The target is a bacterial four-helix bundle protein. Its sequence is: MSEVERLLVKSFDFSVRITELIKYLERENKSFPLSGRLLECAAGIGVCMKQAASAGSMSFETNQKALSYASEAEYLLELMEKTEYLTEKQSRPILGDCRGLMSAIAALNIKQKGKD

The site was an almost entirely helical surface, where charged side chains surrounded patches of aliphatic and aromatic ones. The binder was an antibody Fv, numbered here sequentially along each chain, and it started as: VH: DVQLQESGPSLVKPSQTLSLTCSVTGDDITNLSWSWIRKFPGNRLEYMGYVDSFGGTKYNPSLKSRISITRDTSKNQYYLDLNSVTTEDTATYYCANNRGDYWGQGTLVTVSA VL: DIVLTQSPATLSVTPGNSVSLSCRASQSVSFLLHWYQQKSHESPRLLIKAAWVRQSGIPSRFSGSGSGTDFTLSINSVETEDFGMYFCQQSFRHPYTFGGGTKLEIK

Folding the sequences together gives this model.
């Protein structure tokens, strides 16, 4: 349970960082067409963590949903770097946060579905 | 290990600009968001503002016309400029990352004629 | 501005006893309420992030609870090293604000 609470905080911070990224792009008059989707993925991780915290346990279904959001966010961030919406220096810490979330979510102790 | 250290004058005259530097070691300043916080006599803490990892800033509205927070990524430093100071700006000034994990030691700045 | 009211202003305790420190927000700050300790001549030290999350290196006798407007820092079996000032801080709404502090002192 305390690990899910830690991940709720970490995923919220990630969503904030993505918001700052989008505001930065707006200031630079750069429009990444999938910015809205990236933010949805970041928020999706946080929502999954909040649901698990409220339920008192992490289900397999919620865990897999969170990993799917994190994987898509990673893909979009890599795309932004490759297409020069972000420099490598800018994307590196954000990708680090994203991959750290993926690893931690994948390592969570999961309550077996269907036994409750 | 991330370490922060404030530097600048300990005495500033009223109406002048208070200028402080925070030197960061152990990480690139573009990786985090960085804040200035001050502690007045009497233990009152005030959050002054921050600069985010993309260079965006947010300031306490009570200071908006007087405050500027900037950074120099080549020197791994970020700065506080507070214009038109009065004796009420006498405080201990801290630099910190915005999350609050890392703090400088603090530097006392006295505003006095 | 969101006002954070800490009570009591001073809390005298004999080491080994447990205490609870209160922080009340003038409006909801969700879970974005953080607890700091500051000893004399030291910088603030983050104890609890986001109401409940104890930071690395912080003893397990410290715990946080609450959400919305009412938050508590609990210290089980207070040790002599725990005496000092405790501040809550919110990061939900700009400007971010601190509480007035609770002084924890030896009885």
């Amino acid at each position: 349970m305390s690990e899910v609470e830690r991940l709720l905080v970490k995923s919220f911070d990630f969503s904030v960082r993505i918001t700052e990224l989008i505001k930065y792009l707006e200031r630079e008059n750069k429009s990444f067409p999938l910015s809205g989707r990236l933010l949805e993925c970041a928020a999706g991780i946080g929502v999954c963590m909040k649901q698990a915290a409220s339920a008192g346990s992490m289900s397999f279904e919620t865990n897999q949903k969170a990993l799917s959001y994190a994987s898509e966010a990673e893909y979009l961030l890599e795309l932004m770097e490759k297409t020069e919406y972000l420099t490598e220096k800018q994307s590196r810490p954000i990708l680090g946060d994203c991959r750290g979330l993926m690893s931690a979510i994948a390592a969570l102790n999961i309550k077996q579905k269907g036994k409750d | 290990d991330v370490q922060l250290q404030e530097s600048g004058p300990s005495l500033v005259k009223p109406s002048q600009t208070l200028s402080l530097t925070c030197s960061v070691t152990g990480d690139d300043i573009t990786n985090l968001s960085w804040s200035w916080i001050r502690k007045f006599p009497g233990n009152r803490l005030e959050y002054m503002g921050y600069v985010d990892s993309f260079g965006g800033t947010k300031y306490n509205p009570s200071l908006k016309s007087r405050i500027s927070i900037t950074r120099d990524t080549s020197k791994n430093q970020y700065y506080l400029d507070l214009n038109s100071v009065t004796t009420e700006d006498t405080a201990t000034y801290y630099c910190a990352n915005n999350r609050g994990d890392y703090w400088g030691q603090g530097t006392l700045v006295t505003v006095s004629a | 501005d969101i006002v954070l009211t800490q009570s009591p202003a001073t809390l005298s305790v004999t080491p080994g006893n447990s205490v609870s420190l209160s922080c009340r927000a003038s409006q909801s700050v969700s879970f974005l309420l953080h607890w700091y300790q500051q000893k004399s001549h030291e910088s603030p030290r983050l104890l609890i992030k986001a109401a409940w999350v104890r930071q690395s290196g912080i003893p397990s006798r410290f715990s946080g609870s609450g959400s919305g407007t009412d938050f508590t820092l609990s210290i089980n079996s207070v040790e002599t090293e725990d005496f000092g000032m405790y501040f809550c801080q919110q990061s939900f709404r700009h400007p971010y604000t601190f509480g007035g502090g609770t002084k924890l002192e030896i009885k």

The heavy chain met the target from Asp13 to Arg27 and from Lys89 to Ile94, while the light chain covered target residues Glu5 to Phe12. All complex structures were predicted, and effects on binding were computed from them rather than measured. Each design was built on and compared with the baseline, the best design up to that point.

## Design 1: heavy 52

Heavy p.Asp52Glu, in CDR-H2, was predicted to impair binding severely. The aspartate lay against target Glu20, two negative charges side by side, and the glutamate did the same. Its extra methylene may have worsened the crowding or repulsion, and a new contact between heavy Phe54 and target Gln90 did not compensate.

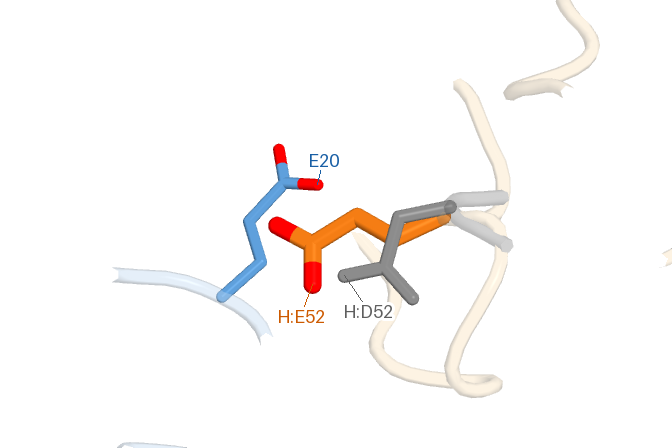
Heavy p.Asp52Glu beside target Glu20, with the old side chain in gray, the new one in orange and target residues in blue. Dashes in these pictures mark polar contacts in a single prediction; only those that persist from model to model count as bonds in the text.

## Design 2: heavy 32 and 99

Heavy p.Leu32Tyr with heavy p.Arg99Lys left predicted affinity about the same. Tyrosine, like leucine, only grazed target Arg17. In CDR-H3, lysine preserved arginine's salt bridge to target Asp13 and also rested against that residue, while light Lys49 gained contact with target Val9. Neither swap was kept.

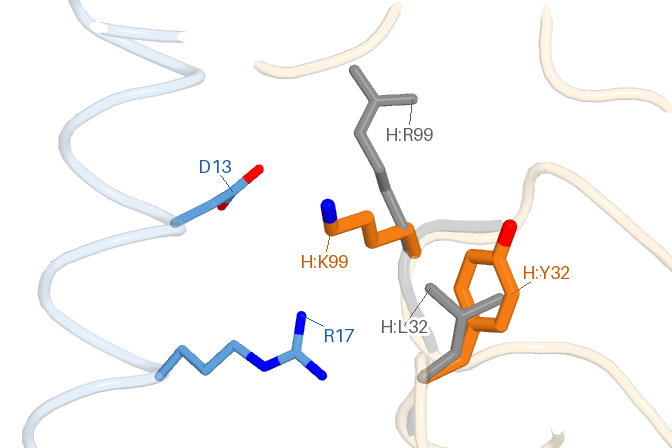
Heavy p.Arg99Lys and p.Leu32Tyr with target Asp13 and Arg17.

## Design 3: heavy 52 and light 32

With heavy p.Asp52His and light p.Leu32Arg, the Fv was expected to be a far weaker binder. It could no longer be placed reliably on the target, so the new contacts were unknown. One swap put a ring where aspartate had met target Glu20, and the other put a charge where leucine had made a nonpolar contact with target Phe12. Either could have been responsible.

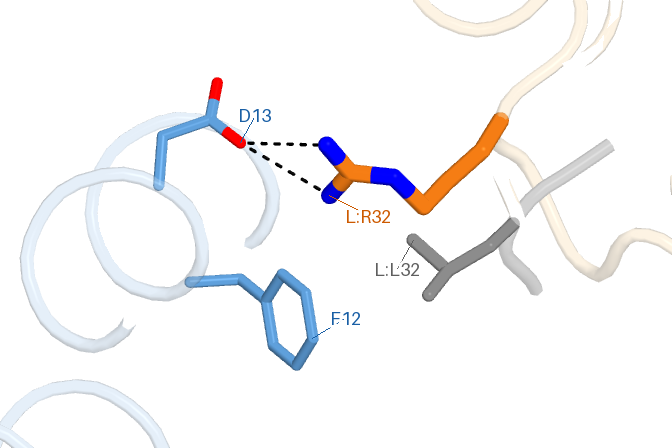
Light p.Leu32Arg with target Phe12 and Asp13.

## Design 4: light 52

Light p.Trp52Phe, in CDR-L2, was predicted to be tolerated. Tryptophan had touched target Glu5 and Leu8, whereas the smaller ring reached only Glu5, suggesting that the Leu8 contact contributed little. With no clear gain, the baseline kept tryptophan.

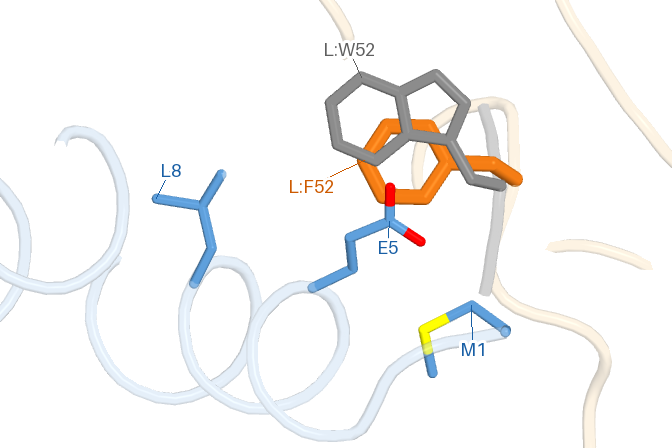
Light p.Trp52Phe with target Met1, Glu5 and Leu8.

## Design 5: heavy 28 and 56

Predicted affinity was much lower for heavy p.Asp28Thr with heavy p.Gly56Lys, and no dependable binding orientation emerged. Threonine lacked the charge for aspartate's salt bridge to target Lys89. Lysine brought a long, positive side chain where glycine had skimmed the likewise positive target Arg27. Both were plausible causes.

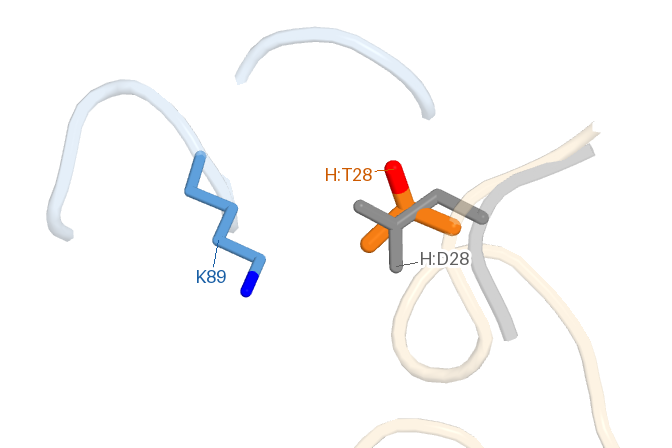
Heavy p.Asp28Thr with target Lys89.

## Design 6: heavy 31

Heavy p.Asn31Phe, in CDR-H1, was predicted to improve binding. Phenylalanine retained the backbone hydrogen bond to target Arg17 and the contact with Pro93, and extended the packing to Arg92. An aromatic face can lie against both a proline ring and an arginine side chain, which probably explained the gain. This design became the baseline.

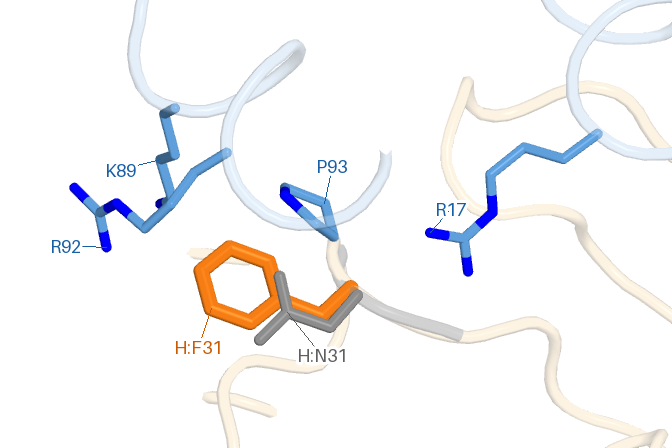
Heavy p.Asn31Phe with target Arg17, Lys89, Arg92 and Pro93.

## Design 7: heavy 33 and 54

The pairing of heavy p.Ser33Asp and heavy p.Phe54Tyr was predicted to be damaging. Serine had only brushed target Glu20, and aspartate placed another negative charge near it. Phenylalanine had nestled among target Glu20, Leu21, Tyr24, Gln90 and Ile94. Tyrosine kept its backbone hydrogen bond to Arg27 but lost Gln90 and Ile94, so repulsion and poorer packing may both have contributed.

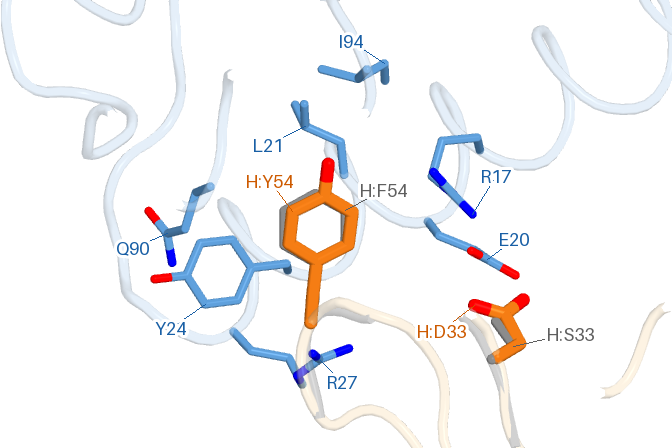
Heavy p.Phe54Tyr and p.Ser33Asp with target Glu20, Leu21, Tyr24, Gln90, Ile94 and neighbors.

## Design 8: heavy 56 and light 53

Heavy p.Gly56Ser with light p.Val53Ile lowered predicted affinity. Serine remained at the fringe of target Arg27, and isoleucine leaned on target Arg6 as valine had. These unchanged contacts did not explain the loss.

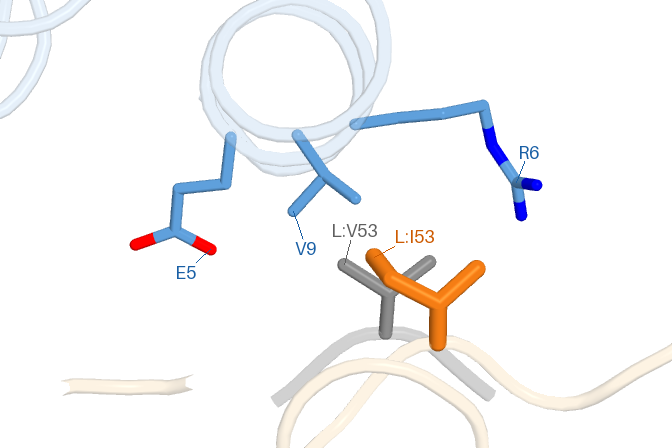
Light p.Val53Ile with target Glu5, Arg6 and Val9.

## Design 9: heavy 31 and 54

A design carrying heavy p.Phe31Gln and heavy p.Phe54Trp was expected to be a weaker binder. Glutamine gave up the contact with target Arg92. Tryptophan kept phenylalanine's partners, reached target Leu86 and formed a hydrogen bond to the Arg17 backbone, while heavy Ser53 also bonded to Arg17. The richer interface did not rescue the pair, although tryptophan's own effect could not be separated out.

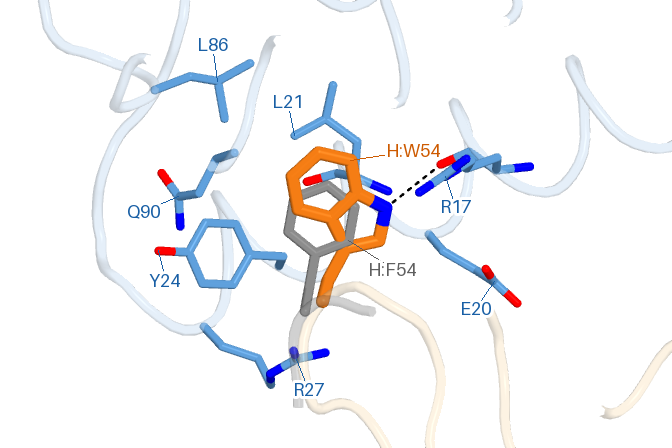
Heavy p.Phe54Trp with target Arg17, Glu20, Leu21, Tyr24, Arg27, Leu86 and Gln90.

## Design 10: heavy 52

Heavy p.Asp52Arg was predicted to be highly damaging, and the complex had no trustworthy arrangement. Reversing the charge next to target Glu20 might have offered a salt bridge. However, glutamate, histidine and arginine had all appeared here in much poorer designs, and all are larger than aspartate. Limited room was therefore a likelier explanation than charge alone.

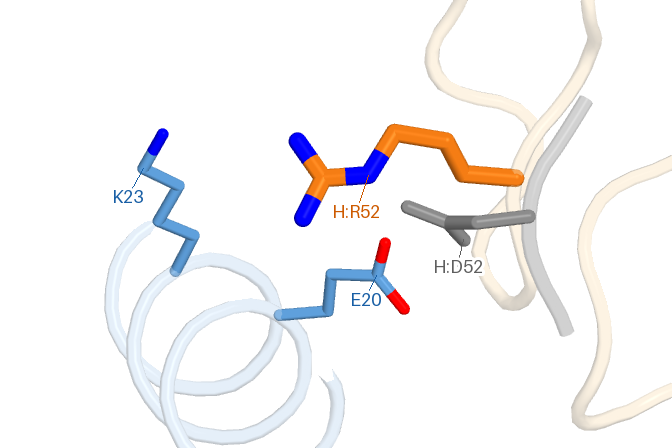
Heavy p.Asp52Arg, laid onto the earlier design's pose, with target Glu20 and Lys23.

## Design 11: heavy 32 and 54

Combining heavy p.Leu32Ile with heavy p.Phe54Tyr was predicted to impair binding greatly. Isoleucine lost even leucine's marginal touch on target Arg17 and found no consistent partner. Tyrosine again failed to reach target Gln90 and Ile94, the more conspicuous change, though the pair alone could not establish the cause.

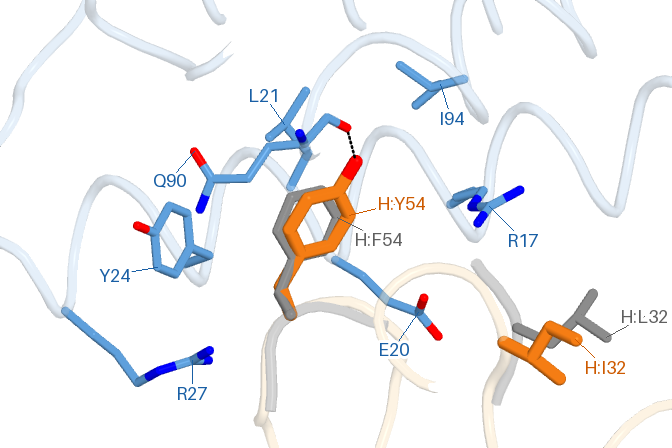
Heavy p.Phe54Tyr and p.Leu32Ile with target Arg17, Leu21, Tyr24, Gln90, Ile94 and neighbors.

## Design 12: heavy 56

Predicted affinity was far lower after heavy p.Gly56Glu. Where glycine had scarcely met target Arg27, glutamate lay against it and formed a salt bridge, and heavy Arg99 regained its bridge to target Asp13. Yet heavy Phe54 lost its backbone hydrogen bond to Arg27, and heavy Asp52 lost its packing against target Glu20. Adding a side chain may have displaced CDR-H2, a reading consistent with the lysine and serine designs.

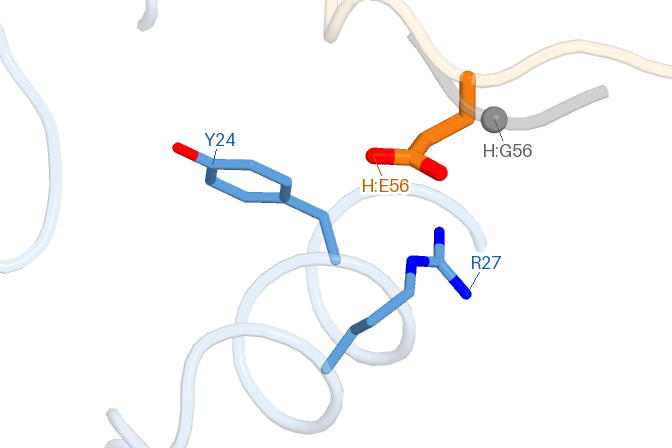
Heavy p.Gly56Glu with target Tyr24 and Arg27.

## Design 13: heavy 54

On its own, heavy p.Phe54Tyr was expected to give a much weaker binder. The ring stayed against target Glu20, Leu21 and Tyr24, but the Gln90 and Ile94 contacts and the backbone hydrogen bond to Arg27 disappeared. A new bond from heavy Ser53 to target Arg17 did not make up the difference. The hydroxyl probably fitted poorly in this partly nonpolar patch, and it could have accounted for the losses in both earlier Tyr54 designs.

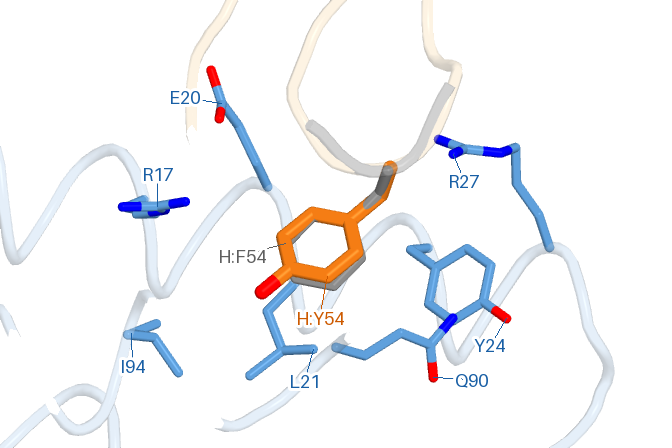
Heavy p.Phe54Tyr with target Glu20, Leu21, Tyr24, Arg27, Gln90, Ile94 and Arg17.

## Design 14: heavy 28 and 31

Heavy p.Asp28Glu together with heavy p.Phe31Leu was predicted to be very damaging. The longer acid switched its salt bridge from target Lys89 to Arg92. Leucine held on to target Arg17 and Pro93 but, like asparagine and glutamine, missed Arg92. Preserving charge and hydrophobicity was apparently insufficient when the shapes changed.

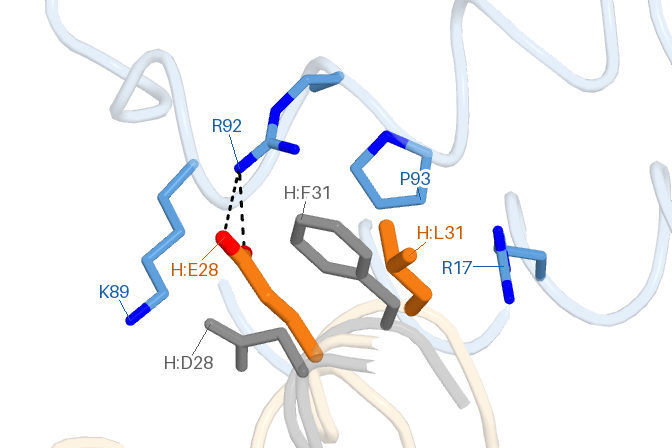
Heavy p.Phe31Leu and p.Asp28Glu with target Arg17, Lys89, Arg92 and Pro93.

## Design 15: heavy 33 and 99

With heavy p.Ser33Gly and heavy p.Arg99Lys, predicted affinity was higher. Glycine gave up serine's faint contact with target Glu20. Lysine settled against target Asp13, which arginine only grazed in this baseline. Light Lys49, a framework residue, gained a salt bridge to Asp13, and light Val53 gained contact with target Val9. The Fv may have seated more closely, but neither swap was tested alone. Both entered the baseline.

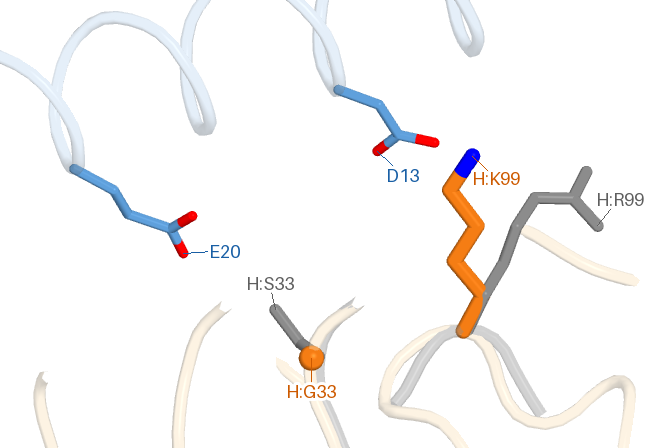
Heavy p.Arg99Lys and p.Ser33Gly with target Asp13 and Glu20.

## Design 16: heavy 54

Heavy p.Phe54Leu was predicted to impair binding sharply. Leucine kept target Leu21, Tyr24 and the backbone bond to Arg27, and it picked up Gln90, but it lost Glu20 and Ile94. Hydrophobicity alone seemed inadequate, perhaps because a short, branched side chain could not span the patch as the flat ring did.

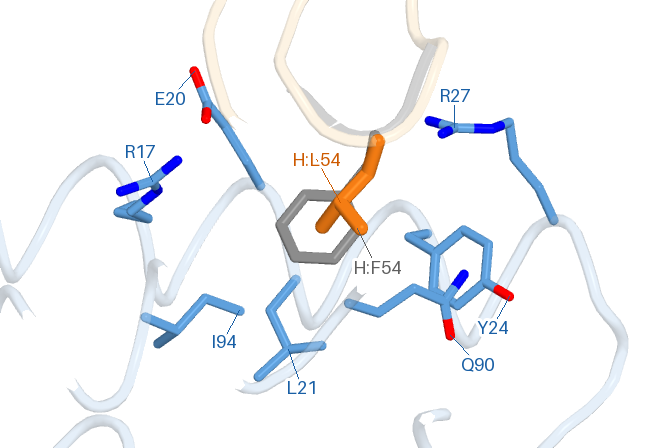
Heavy p.Phe54Leu with target Glu20, Leu21, Tyr24, Gln90, Ile94 and neighbors.

## Design 17: light 53

Light p.Val53Trp was predicted to be tolerated, with no clear benefit. Tryptophan added target Lys10 to valine's contacts with Arg6 and Val9. Heavy Lys99 formed a salt bridge to target Asp13 and light Trp52 reached Arg6, but light Lys49 lost Val9. This edge of the site seemed to have room to spare, and valine stayed.

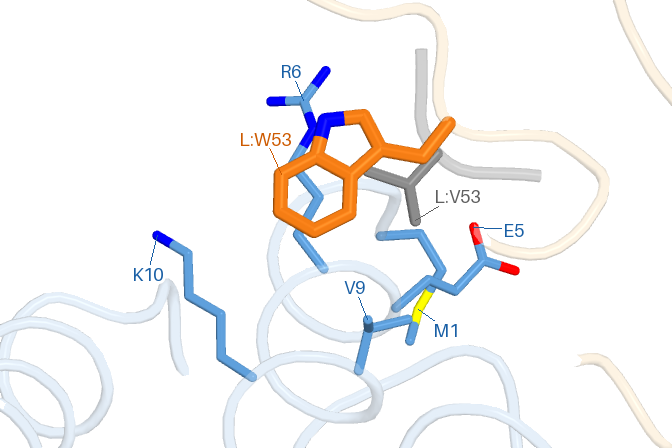
Light p.Val53Trp with target Arg6, Val9, Lys10 and neighbors.

## Design 18: heavy 30 and light 54

Heavy p.Thr30Trp with light p.Arg54Asp was expected to produce a weaker binder. Tryptophan lay against target Lys89 and Gln90, where threonine had only brushed Lys89. Aspartate made a salt bridge to target Arg6 in place of arginine's backbone hydrogen bond. Meanwhile, heavy Asp28 lost its bridge to Lys89 and heavy Phe31 lost target Arg92, suggesting that the bulky ring disturbed its CDR-H1 neighbors.

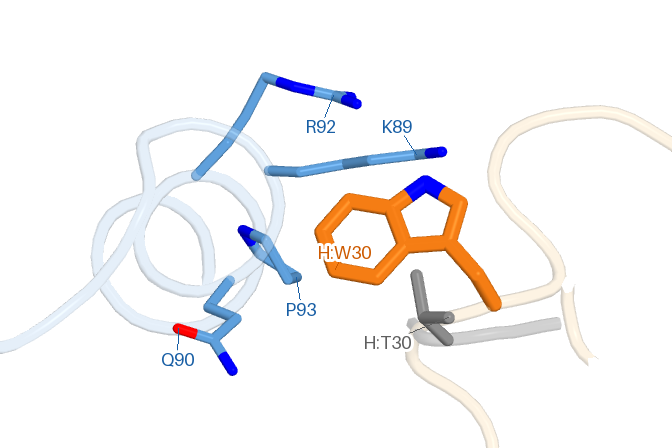
Heavy p.Thr30Trp with target Lys89, Gln90, Arg92 and Pro93.

## The final design and its site

The best design overall was design 15, carrying heavy p.Asn31Phe, p.Ser33Gly and p.Arg99Lys. Its interface was modelled with confidence, and it was expected to be a stronger binder than the starting Fv. Its sequence was: VH: DVQLQESGPSLVKPSQTLSLTCSVTGDDITFLGWSWIRKFPGNRLEYMGYVDSFGGTKYNPSLKSRISITRDTSKNQYYLDLNSVTTEDTATYYCANNKGDYWGQGTLVTVSA VL: DIVLTQSPATLSVTPGNSVSLSCRASQSVSFLLHWYQQKSHESPRLLIKAAWVRQSGIPSRFSGSGSGTDFTLSINSVETEDFGMYFCQQSFRHPYTFGGGTKLEIK

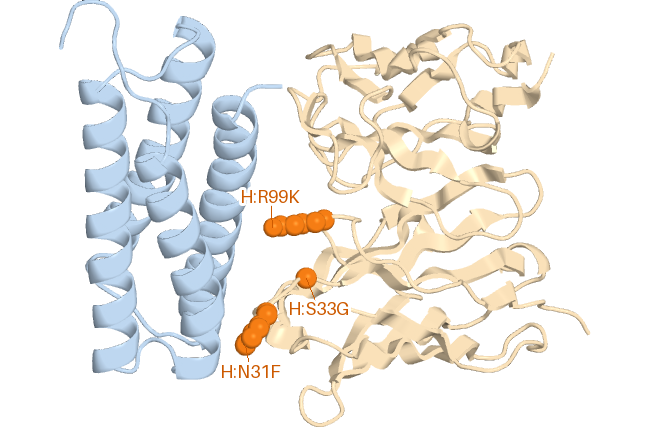
The final complex, with the target in pale blue, the binder in pale orange and side chains that differ from the start as orange spheres.

The predictions favored two phenylalanines on the heavy chain. Phe54 spanned target Glu20, Leu21, Tyr24 and Ile94 while its backbone bonded to Arg27, and Phe31 covered Arg92 and Pro93 while its backbone bonded to Arg17. Around them, the preferred design had short acids at heavy 28, paired with target Lys89, and heavy 52, despite the neighboring Glu20. Glycine was favored at heavy 56, as was heavy Gly33 in combination with heavy Lys99, which joined light Lys49 at target Asp13.

The light chain supplied nonpolar cover, with Phe31 and Leu32 on target Phe12, and Ala50 and Val53 on target Val9. Light 52 tolerated a smaller ring and light 53 a larger side chain. The predictions argued against enlarging heavy 52, adding a side chain at heavy 56, placing tyrosine or leucine at heavy 54, and gaining new salt bridges at the expense of established contacts.